The target is a ferredoxin from Acidobacteriota: MPGAFRFAGVMALVRVAAAADLGADSVLEVLVGDTPYAICNVGGKITALYGICPHRGGPLGQGAIAGQNVLCPWHAWEWNCATGVNDMDPSKKVAVCDLKIEGGEILLSLPD

The starting antibody Fv, with its heavy chain (HC) and light chain (LC) each numbered sequentially: VH: EVQLVESGGGLVKPGGSLKLSCAASGFEFNKFSFSWVRQTPEKRLEWVAMINPRGSISYYPDSVKGRFTISRDNAKNTLYLQMSSLRSEDTAMYYCARDHPEPGFDYWGQGTLVTVSS VL: DIQMTQSPASQSASLGESVTITCLASQTIGDDVAWYQQKPGKSPQLLIYATDDLYDGVPSRFSGSGSGTKFSFKISSLQAEDFVSYYCQQDLWLKYTFGGGTKLEIK

This is the structural model for those sequences.
Amino acid sequence: MPGAFRFAGVMALVRVAAAADLGADSVLEVLVGDTPYAICNVGGKITALYGICPHRGGPLGQGAIAGQNVLCPWHAWEWNCATGVNDMDPSKKVAVCDLKIEGGEILLSLPD
Amino acid sequence: EVQLVESGGGLVKPGGSLKLSCAASGFEFNKFSFSWVRQTPEKRLEWVAMINPRGSISYYPDSVKGRFTISRDNAKNTLYLQMSSLRSEDTAMYYCARDHPEPGFDYWGQGTLVTVSS
Amino acid sequence: DIQMTQSPASQSASLGESVTITCLASQTIGDDVAWYQQKPGKSPQLLIYATDDLYDGVPSRFSGSGSGTKFSFKISSLQAEDFVSYYCQQDLWLKYTFGGGTKLEIK
Repeated sequence: MPGAFRFAGVMALVRVAAAADLGADSVLEVLVGDTPYAICNVGGKITALYGICPHRGGPLGQGAIAGQNVLCPWHAWEWNCATGVNDMDPSKKVAVCDLKIEGGEILLSLPD
Repeated sequence: EVQLVESGGGLVKPGGSLKLSCAASGFEFNKFSFSWVRQTPEKRLEWVAMINPRGSISYYPDSVKGRFTISRDNAKNTLYLQMSSLRSEDTAMYYCARDHPEPGFDYWGQGTLVTVSS
Repeated sequence: DIQMTQSPASQSASLGESVTITCLASQTIGDDVAWYQQKPGKSPQLLIYATDDLYDGVPSRFSGSGSGTKFSFKISSLQAEDFVSYYCQQDLWLKYTFGGGTKLEIK
């Protein structure tokens, strides 16, 4: 099943931001309920990660873009915006969230 | 063996400039963030600059912002600190320090002394 | 800015005793505290990170504890080489702030 991360649940699209509000090479924190997500724009490619840094819980969406990575604002750990893989240790990963852009809006694909 | 060797310190008059270097060896330099940390004559430690592994992002405390610029050359495994508009309170031993993957600075150089005096 | 108030500034003790050094943060910083040892004429050396994790090769007589705003560093069973200077440091939000240091002297 291409693009799906769950086979047993129902996924819903949740509008989180306008794509125009996310400039090139920037990151935006969005909340769905109490859950934060980091929405990254790297060279015009928009991706989404779970917004809690695996290192110590820092808010990835409040960080900065460094090349292909988001830099956590707490301790500068870097995570690839497309794959979620840590820049220094490939055994460490933050979860990637599927999204789509419809009518200029960023929609996250989240479990219902 | 990890080595960090600072150079470029010296005596300079207020308002002057210096460029410090830190030569790194024994590890993959381009995988680490680095900082410059200074120690005053009163033995206080003060962080003065940080740079990420690719050199695309740097941070400074307000005390040196606009006067100091951290940079790195990953091809030469070298960290730099360009200091300008130097003041007497900038007199210190300047260390380059490697960021530990868990927080903290796990390797420090020997330091290079900067003295700012008329 | 986050200030780290380290106490005491100096402390006398005898071989085999235990000492505790404290740092107070001006605001809550979680568990993002490191402790360093500095021998005369040398650069600082990392002993403890993340409040209570020993850096590789550091003897178990060194320990750390605390949370929020109050952090402690303890040396149990003091050895002769331990009578040097110690610093705390926080690094939350990439704002590296050091305590003022503690010089440990032999009685």

All structures and outcomes here are computed predictions, untested by experiment.

The first design changes I to L at HC position 57 and L to V at LC position 94, which is predicted to weaken binding. HC I57, in CDR-H2, rests on target A66 and L71, while LC L94, in CDR-L3, lies along target P73 through A76. The variant cannot be placed reliably on the target, so the starting antibody remains the current lead.

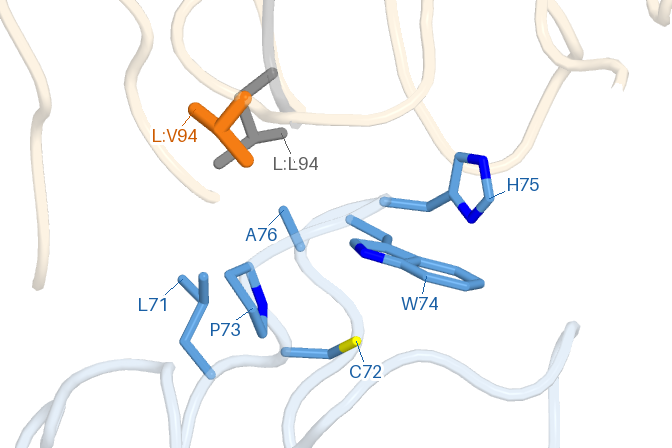
L to V at LC position 94 near target P73 through A76, with the old side chain gray, the new one orange and the target blue. Each close-up shows one of several predicted models, with close polar atoms joined by dashes; the text counts only contacts that most of the models share.

Changing P to R at HC position 101 and E to D at HC position 102 yields a tighter predicted binder. In CDR-H3, HC R101 keeps proline's backbone hydrogen bond to target W77, adds one to H55, packs against W77 and M88, and forms a salt bridge with D87. HC D102 still bonds to target H55 but gives up a salt bridge with R56. Arginine's reach and charge plausibly outweigh that loss. This becomes the current lead.

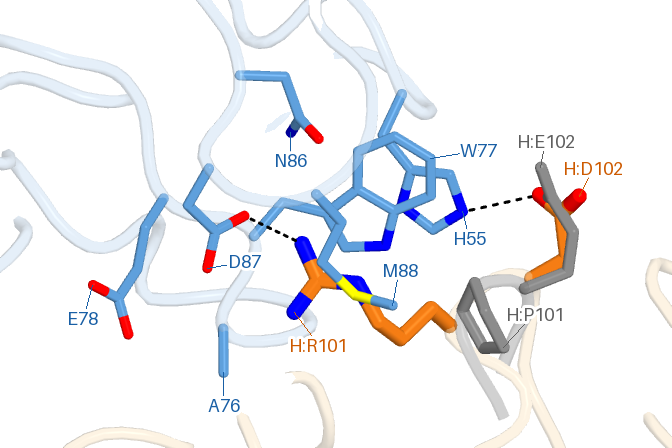
P to R at HC position 101 and E to D at 102, with target H55, W77, D87 and M88.

Once D to Y at LC position 91 and W to Y at LC position 93 are introduced, the modelled interaction weakens. In the current lead, LC D91 hydrogen-bonds to target H75, and LC W93 covers target P59, P73 and W74. No dependable pose emerges to show which change matters, and both are dropped.

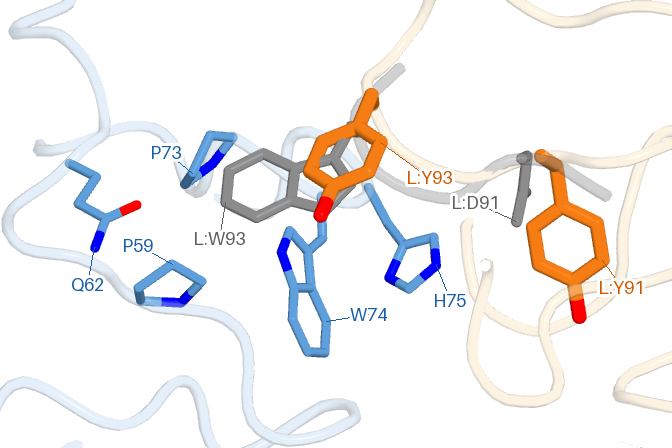
D to Y at LC position 91 and W to Y at 93, with target P59, P73, W74 and H75.

On this prediction, L to F at LC position 94 would make binding weaker. Leucine's fit against target P73 through A76 gives way to an uncertain pose, perhaps because a rigid ring suits that loop poorly. Leucine stays.

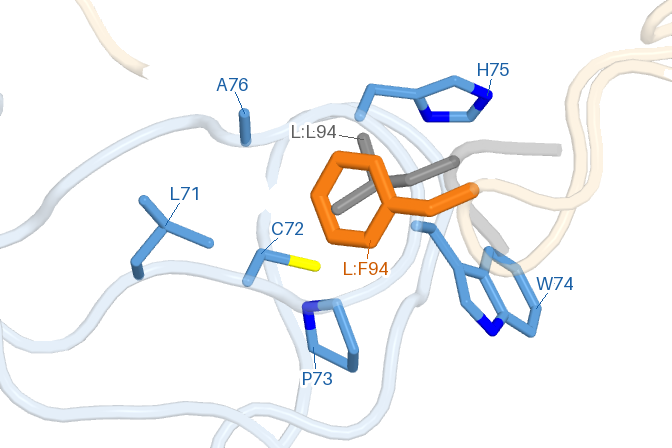
L to F at LC position 94, beside target P73 through A76.

With S to Y at HC position 56, I to V at HC 57, P to G at HC 103 and D to E at LC 32, binding is likely to be better. HC Y56 lies on target A66 and G67, where serine only grazed A66, and HC V57 adds target A64 to its contacts. LC E32, in CDR-L1, keeps its bonds to target R56 and H75 and now also packs against H75. HC G103 gives up proline's packing on target H55 and R56. Broader nonpolar coverage may explain the gain, and all four changes enter the current lead.

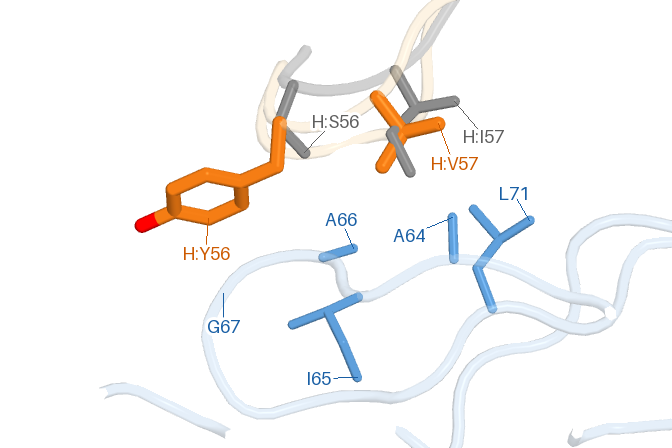
S to Y at HC position 56 and I to V at 57, with target A64, A66, G67 and L71.

The next design combines Y to N at HC position 56, V to I at HC 57, D to N at LC 31 and A to S at LC 50, and predicted binding falls. The two HC residues now touch only target A66, losing G67, A64 and L71. Neutral LC N31 forfeits a salt bridge with target R56, although LC S50 gains a hydrogen bond there. None is kept.

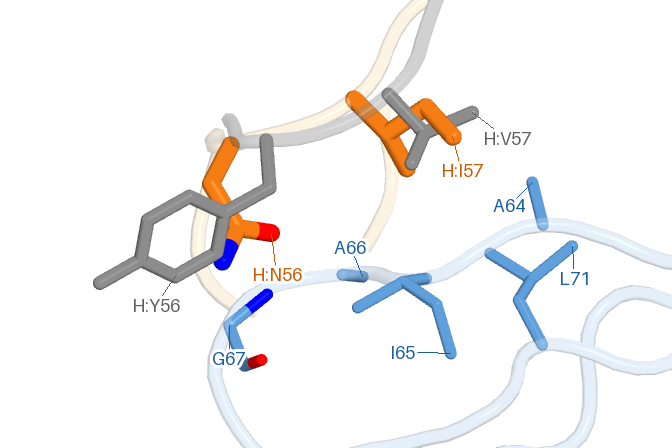
Y to N at HC position 56 and V to I at 57, with target A64, A66, G67 and L71.

Changing D to W at LC position 31 and W to I at LC position 93 is expected to weaken binding. LC W31 replaces the salt bridge to target R56 with no lasting contact. LC I93 merely brushes target P73, where tryptophan's broad ring spanned P59, P73 and W74, and LC L94 loses packing too. The current lead stands.

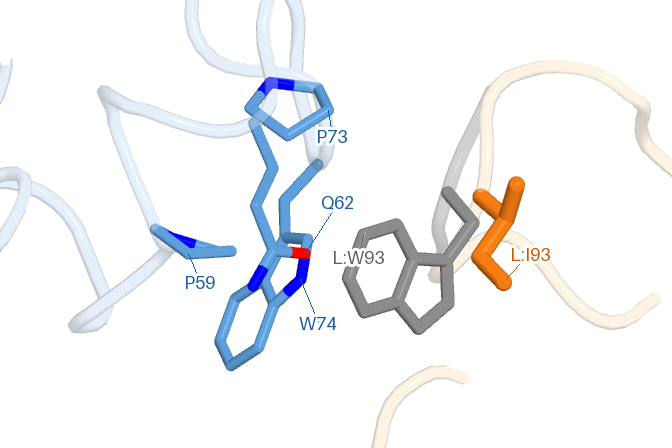
W to I at LC position 93, with target P59, P73 and W74.

Applying S to G at HC position 33, Y to H at HC 59, E to L at LC 32 and L to S at LC 92 yields a far looser predicted binder, which is set aside. Leucine cannot reproduce LC E32's polar bonds to target R56 and H75, and serine offers target W74 little nonpolar surface. The replaced HC residues lay near target A76 and L71. Without a credible pose, the cause stays uncertain.

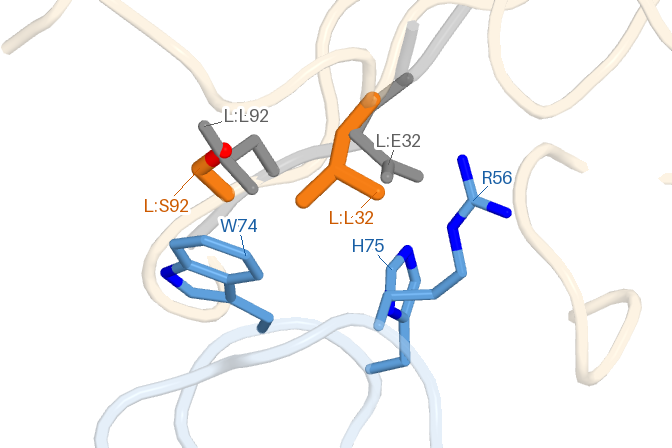
E to L at LC position 32 and L to S at 92, with target R56, W74 and H75.

Once P to K at HC position 53 is introduced, the modelled interaction strengthens. This CDR-H2 lysine keeps proline's packing against target M88 and adds a salt bridge with D87. Since the change comes alone, that charge pairing is the likely reason, despite a lost hydrogen bond from HC R101 to target N86. It joins the current lead.

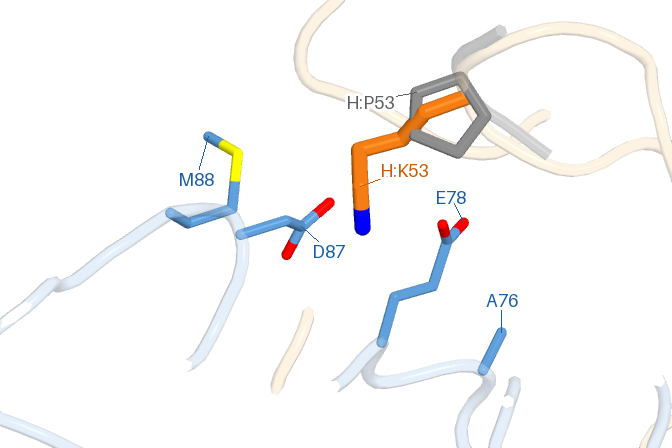
P to K at HC position 53, with target D87 and M88.

On this prediction, K to F at HC position 53, Y to D at HC 59, D to T at LC 31 and A to N at LC 50 would make binding much weaker. HC F53 puts an uncharged ring against the target's acidic E78 and D87, and LC T31 lets go of target R56. HC D59 loses tyrosine's light contacts. New packing from LC N50 on target R56 and a salt bridge from HC R101 to target D87 apparently cannot compensate. The design is discarded.

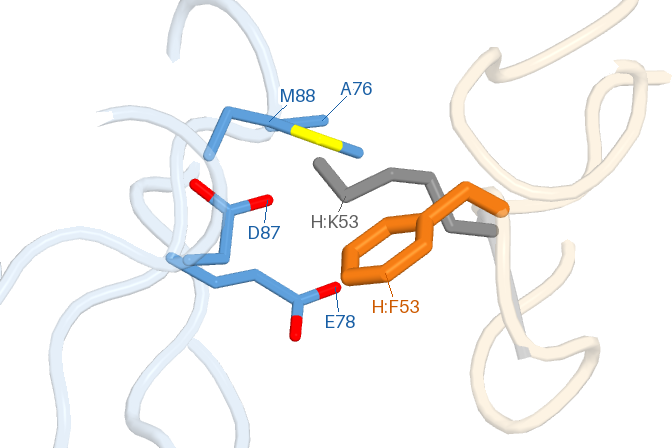
K to F at HC position 53, with target E78, D87 and M88.

If K to N at HC position 53 and R to Q at HC position 101 are made, binding is likely to be poorer. HC N53 offers target D87 only a hydrogen bond, and both new residues lose target M88. Although HC R54 picks up a salt bridge with target D87, shorter, neutral side chains seem less suited here. The current lead keeps both basic residues.

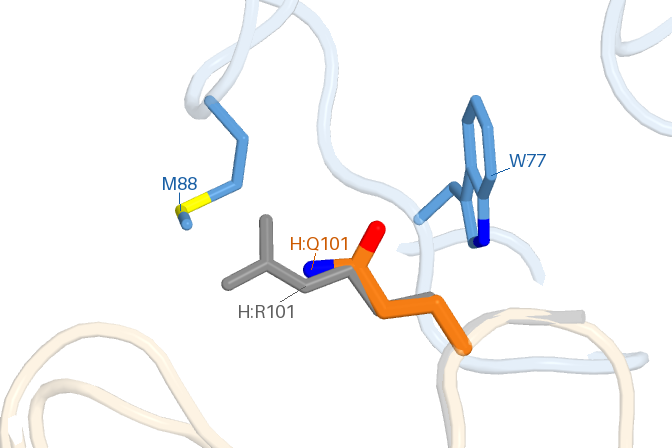
R to Q at HC position 101, with target W77 and M88.

Together, Y to F at HC position 56, D to T at HC 99, D to E at HC 102 and L to Q at LC 92 leave predicted binding about the same. HC F56 still covers target A66 and G67, suggesting that the ring matters more than the hydroxyl. HC E102 retains target H55, LC Q92 retains target W74, and HC T99 loses only a faint touch on target H75. The current lead is unchanged.

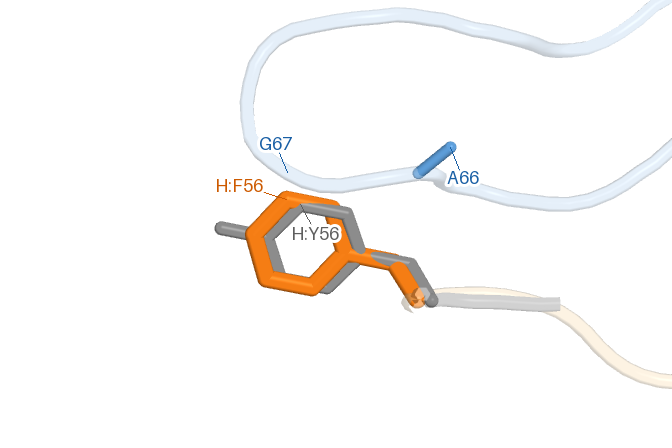
Y to F at HC position 56, with target A66 and G67.

Changing G to Y at LC position 30 and L to V at LC position 92 is predicted to strengthen binding. LC Y30 brings a ring against target W74 where glycine made no stable contact, and LC V92 keeps its hold on the same tryptophan. LC W93 also reaches target Q62. The extra packing may offset the lost salt bridge between LC D31 and target R56. Both changes are carried forward.

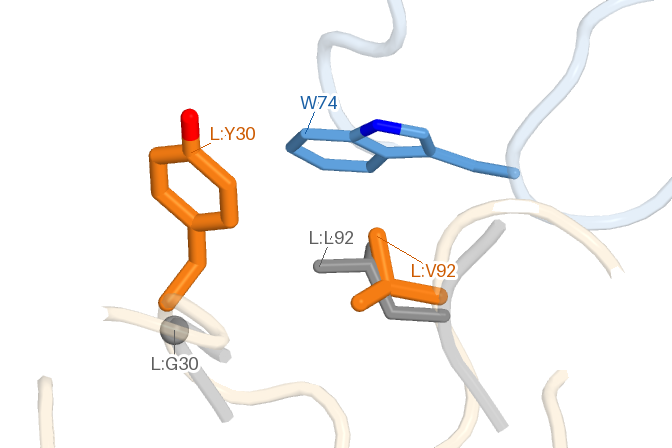
G to Y at LC position 30 and L to V at 92, with target W74.

The pair T to A at LC position 51 and L to F at LC position 94 yields a much looser predicted binder. LC F94 shifts toward target L71 and C72, abandoning W74, H75 and A76, and LC W93 also loses target W74. Neither residue at LC position 51 steadily touches the target. The pair is rejected.

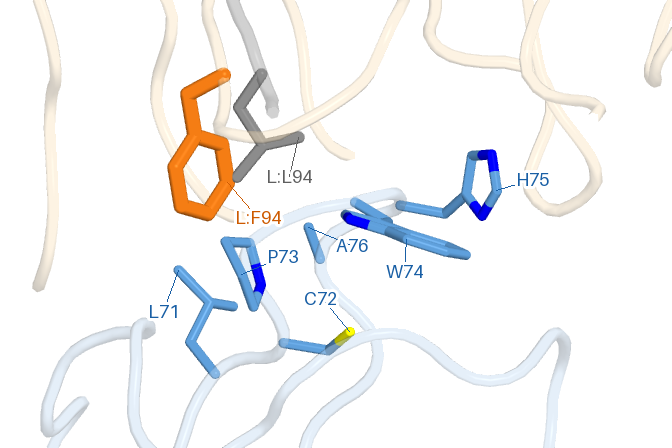
L to F at LC position 94, with target L71 through A76.

When L to F at LC position 94 is introduced alone into the current lead, the modelled interaction weakens. The ring again leaves target W74 through A76, now also touching G63, and LC W93 again loses target W74. Phenylalanine is therefore costly by itself and is not kept. The contacts do not explain the steeper drop when LC position 51 also changes.

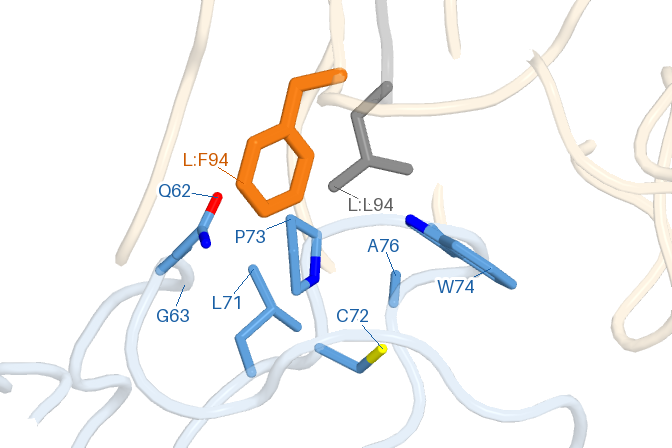
L to F at LC position 94, with target G63, L71, P73, W74 and A76.

On this prediction, Y to W at HC position 56 and V to L at HC position 57 would make binding weaker. Both keep their target partners, and HC L57 even adds target I65, so the contacts give no clear reason. The current lead is retained.

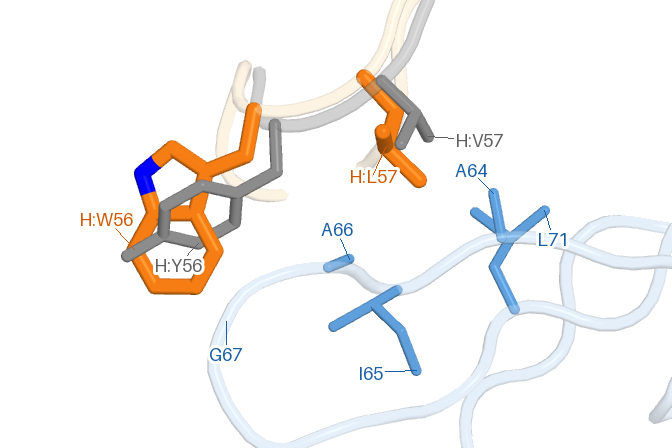
Y to W at HC position 56 and V to L at 57, with target A64 through G67 and L71.

The best design carries HC K53, Y56, V57, R101, D102 and G103 with LC Y30, E32 and V92. Its pose is modelled confidently, and it is predicted to bind far better than the start: VH: EVQLVESGGGLVKPGGSLKLSCAASGFEFNKFSFSWVRQTPEKRLEWVAMINKRGYVSYYPDSVKGRFTISRDNAKNTLYLQMSSLRSEDTAMYYCARDHRDGGFDYWGQGTLVTVSS VL: DIQMTQSPASQSASLGESVTITCLASQTIYDEVAWYQQKPGKSPQLLIYATDDLYDGVPSRFSGSGSGTKFSFKISSLQAEDFVSYYCQQDVWLKYTFGGGTKLEIK

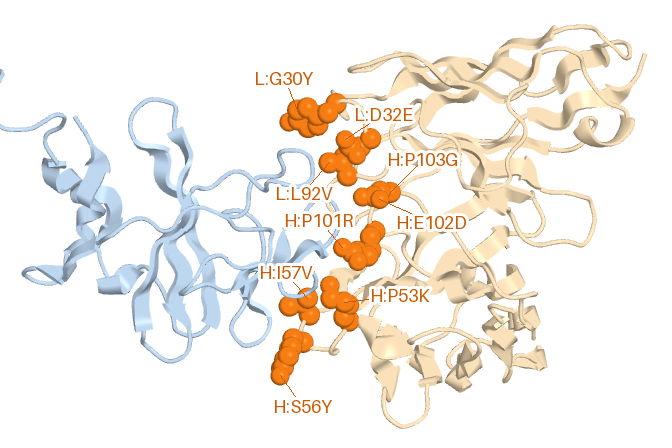
The final complex, target pale blue and binder pale orange, with side chains that differ from the start as orange spheres.

The predictions favor a close nonpolar fit around the target's P73 to A76 stretch, with leucine at LC 94, tryptophan at LC 93 and an aromatic ring at LC 30 against target W74. They favor acidic residues at LC 32, facing target R56 and H75, and at HC 102, facing target H55. Long, basic side chains at HC 53 and 101 suit the region around target W77, D87 and M88. Tyrosine or phenylalanine at HC 56, with compact valine at HC 57, covers target A64, A66, G67 and L71.

The clearest thing to avoid is phenylalanine at LC 94. Designs that shrink LC W93, enlarge HC V57, or remove the charge from LC E32, HC K53 or HC R101 also have poorer predicted binding, though each of those changes comes with others.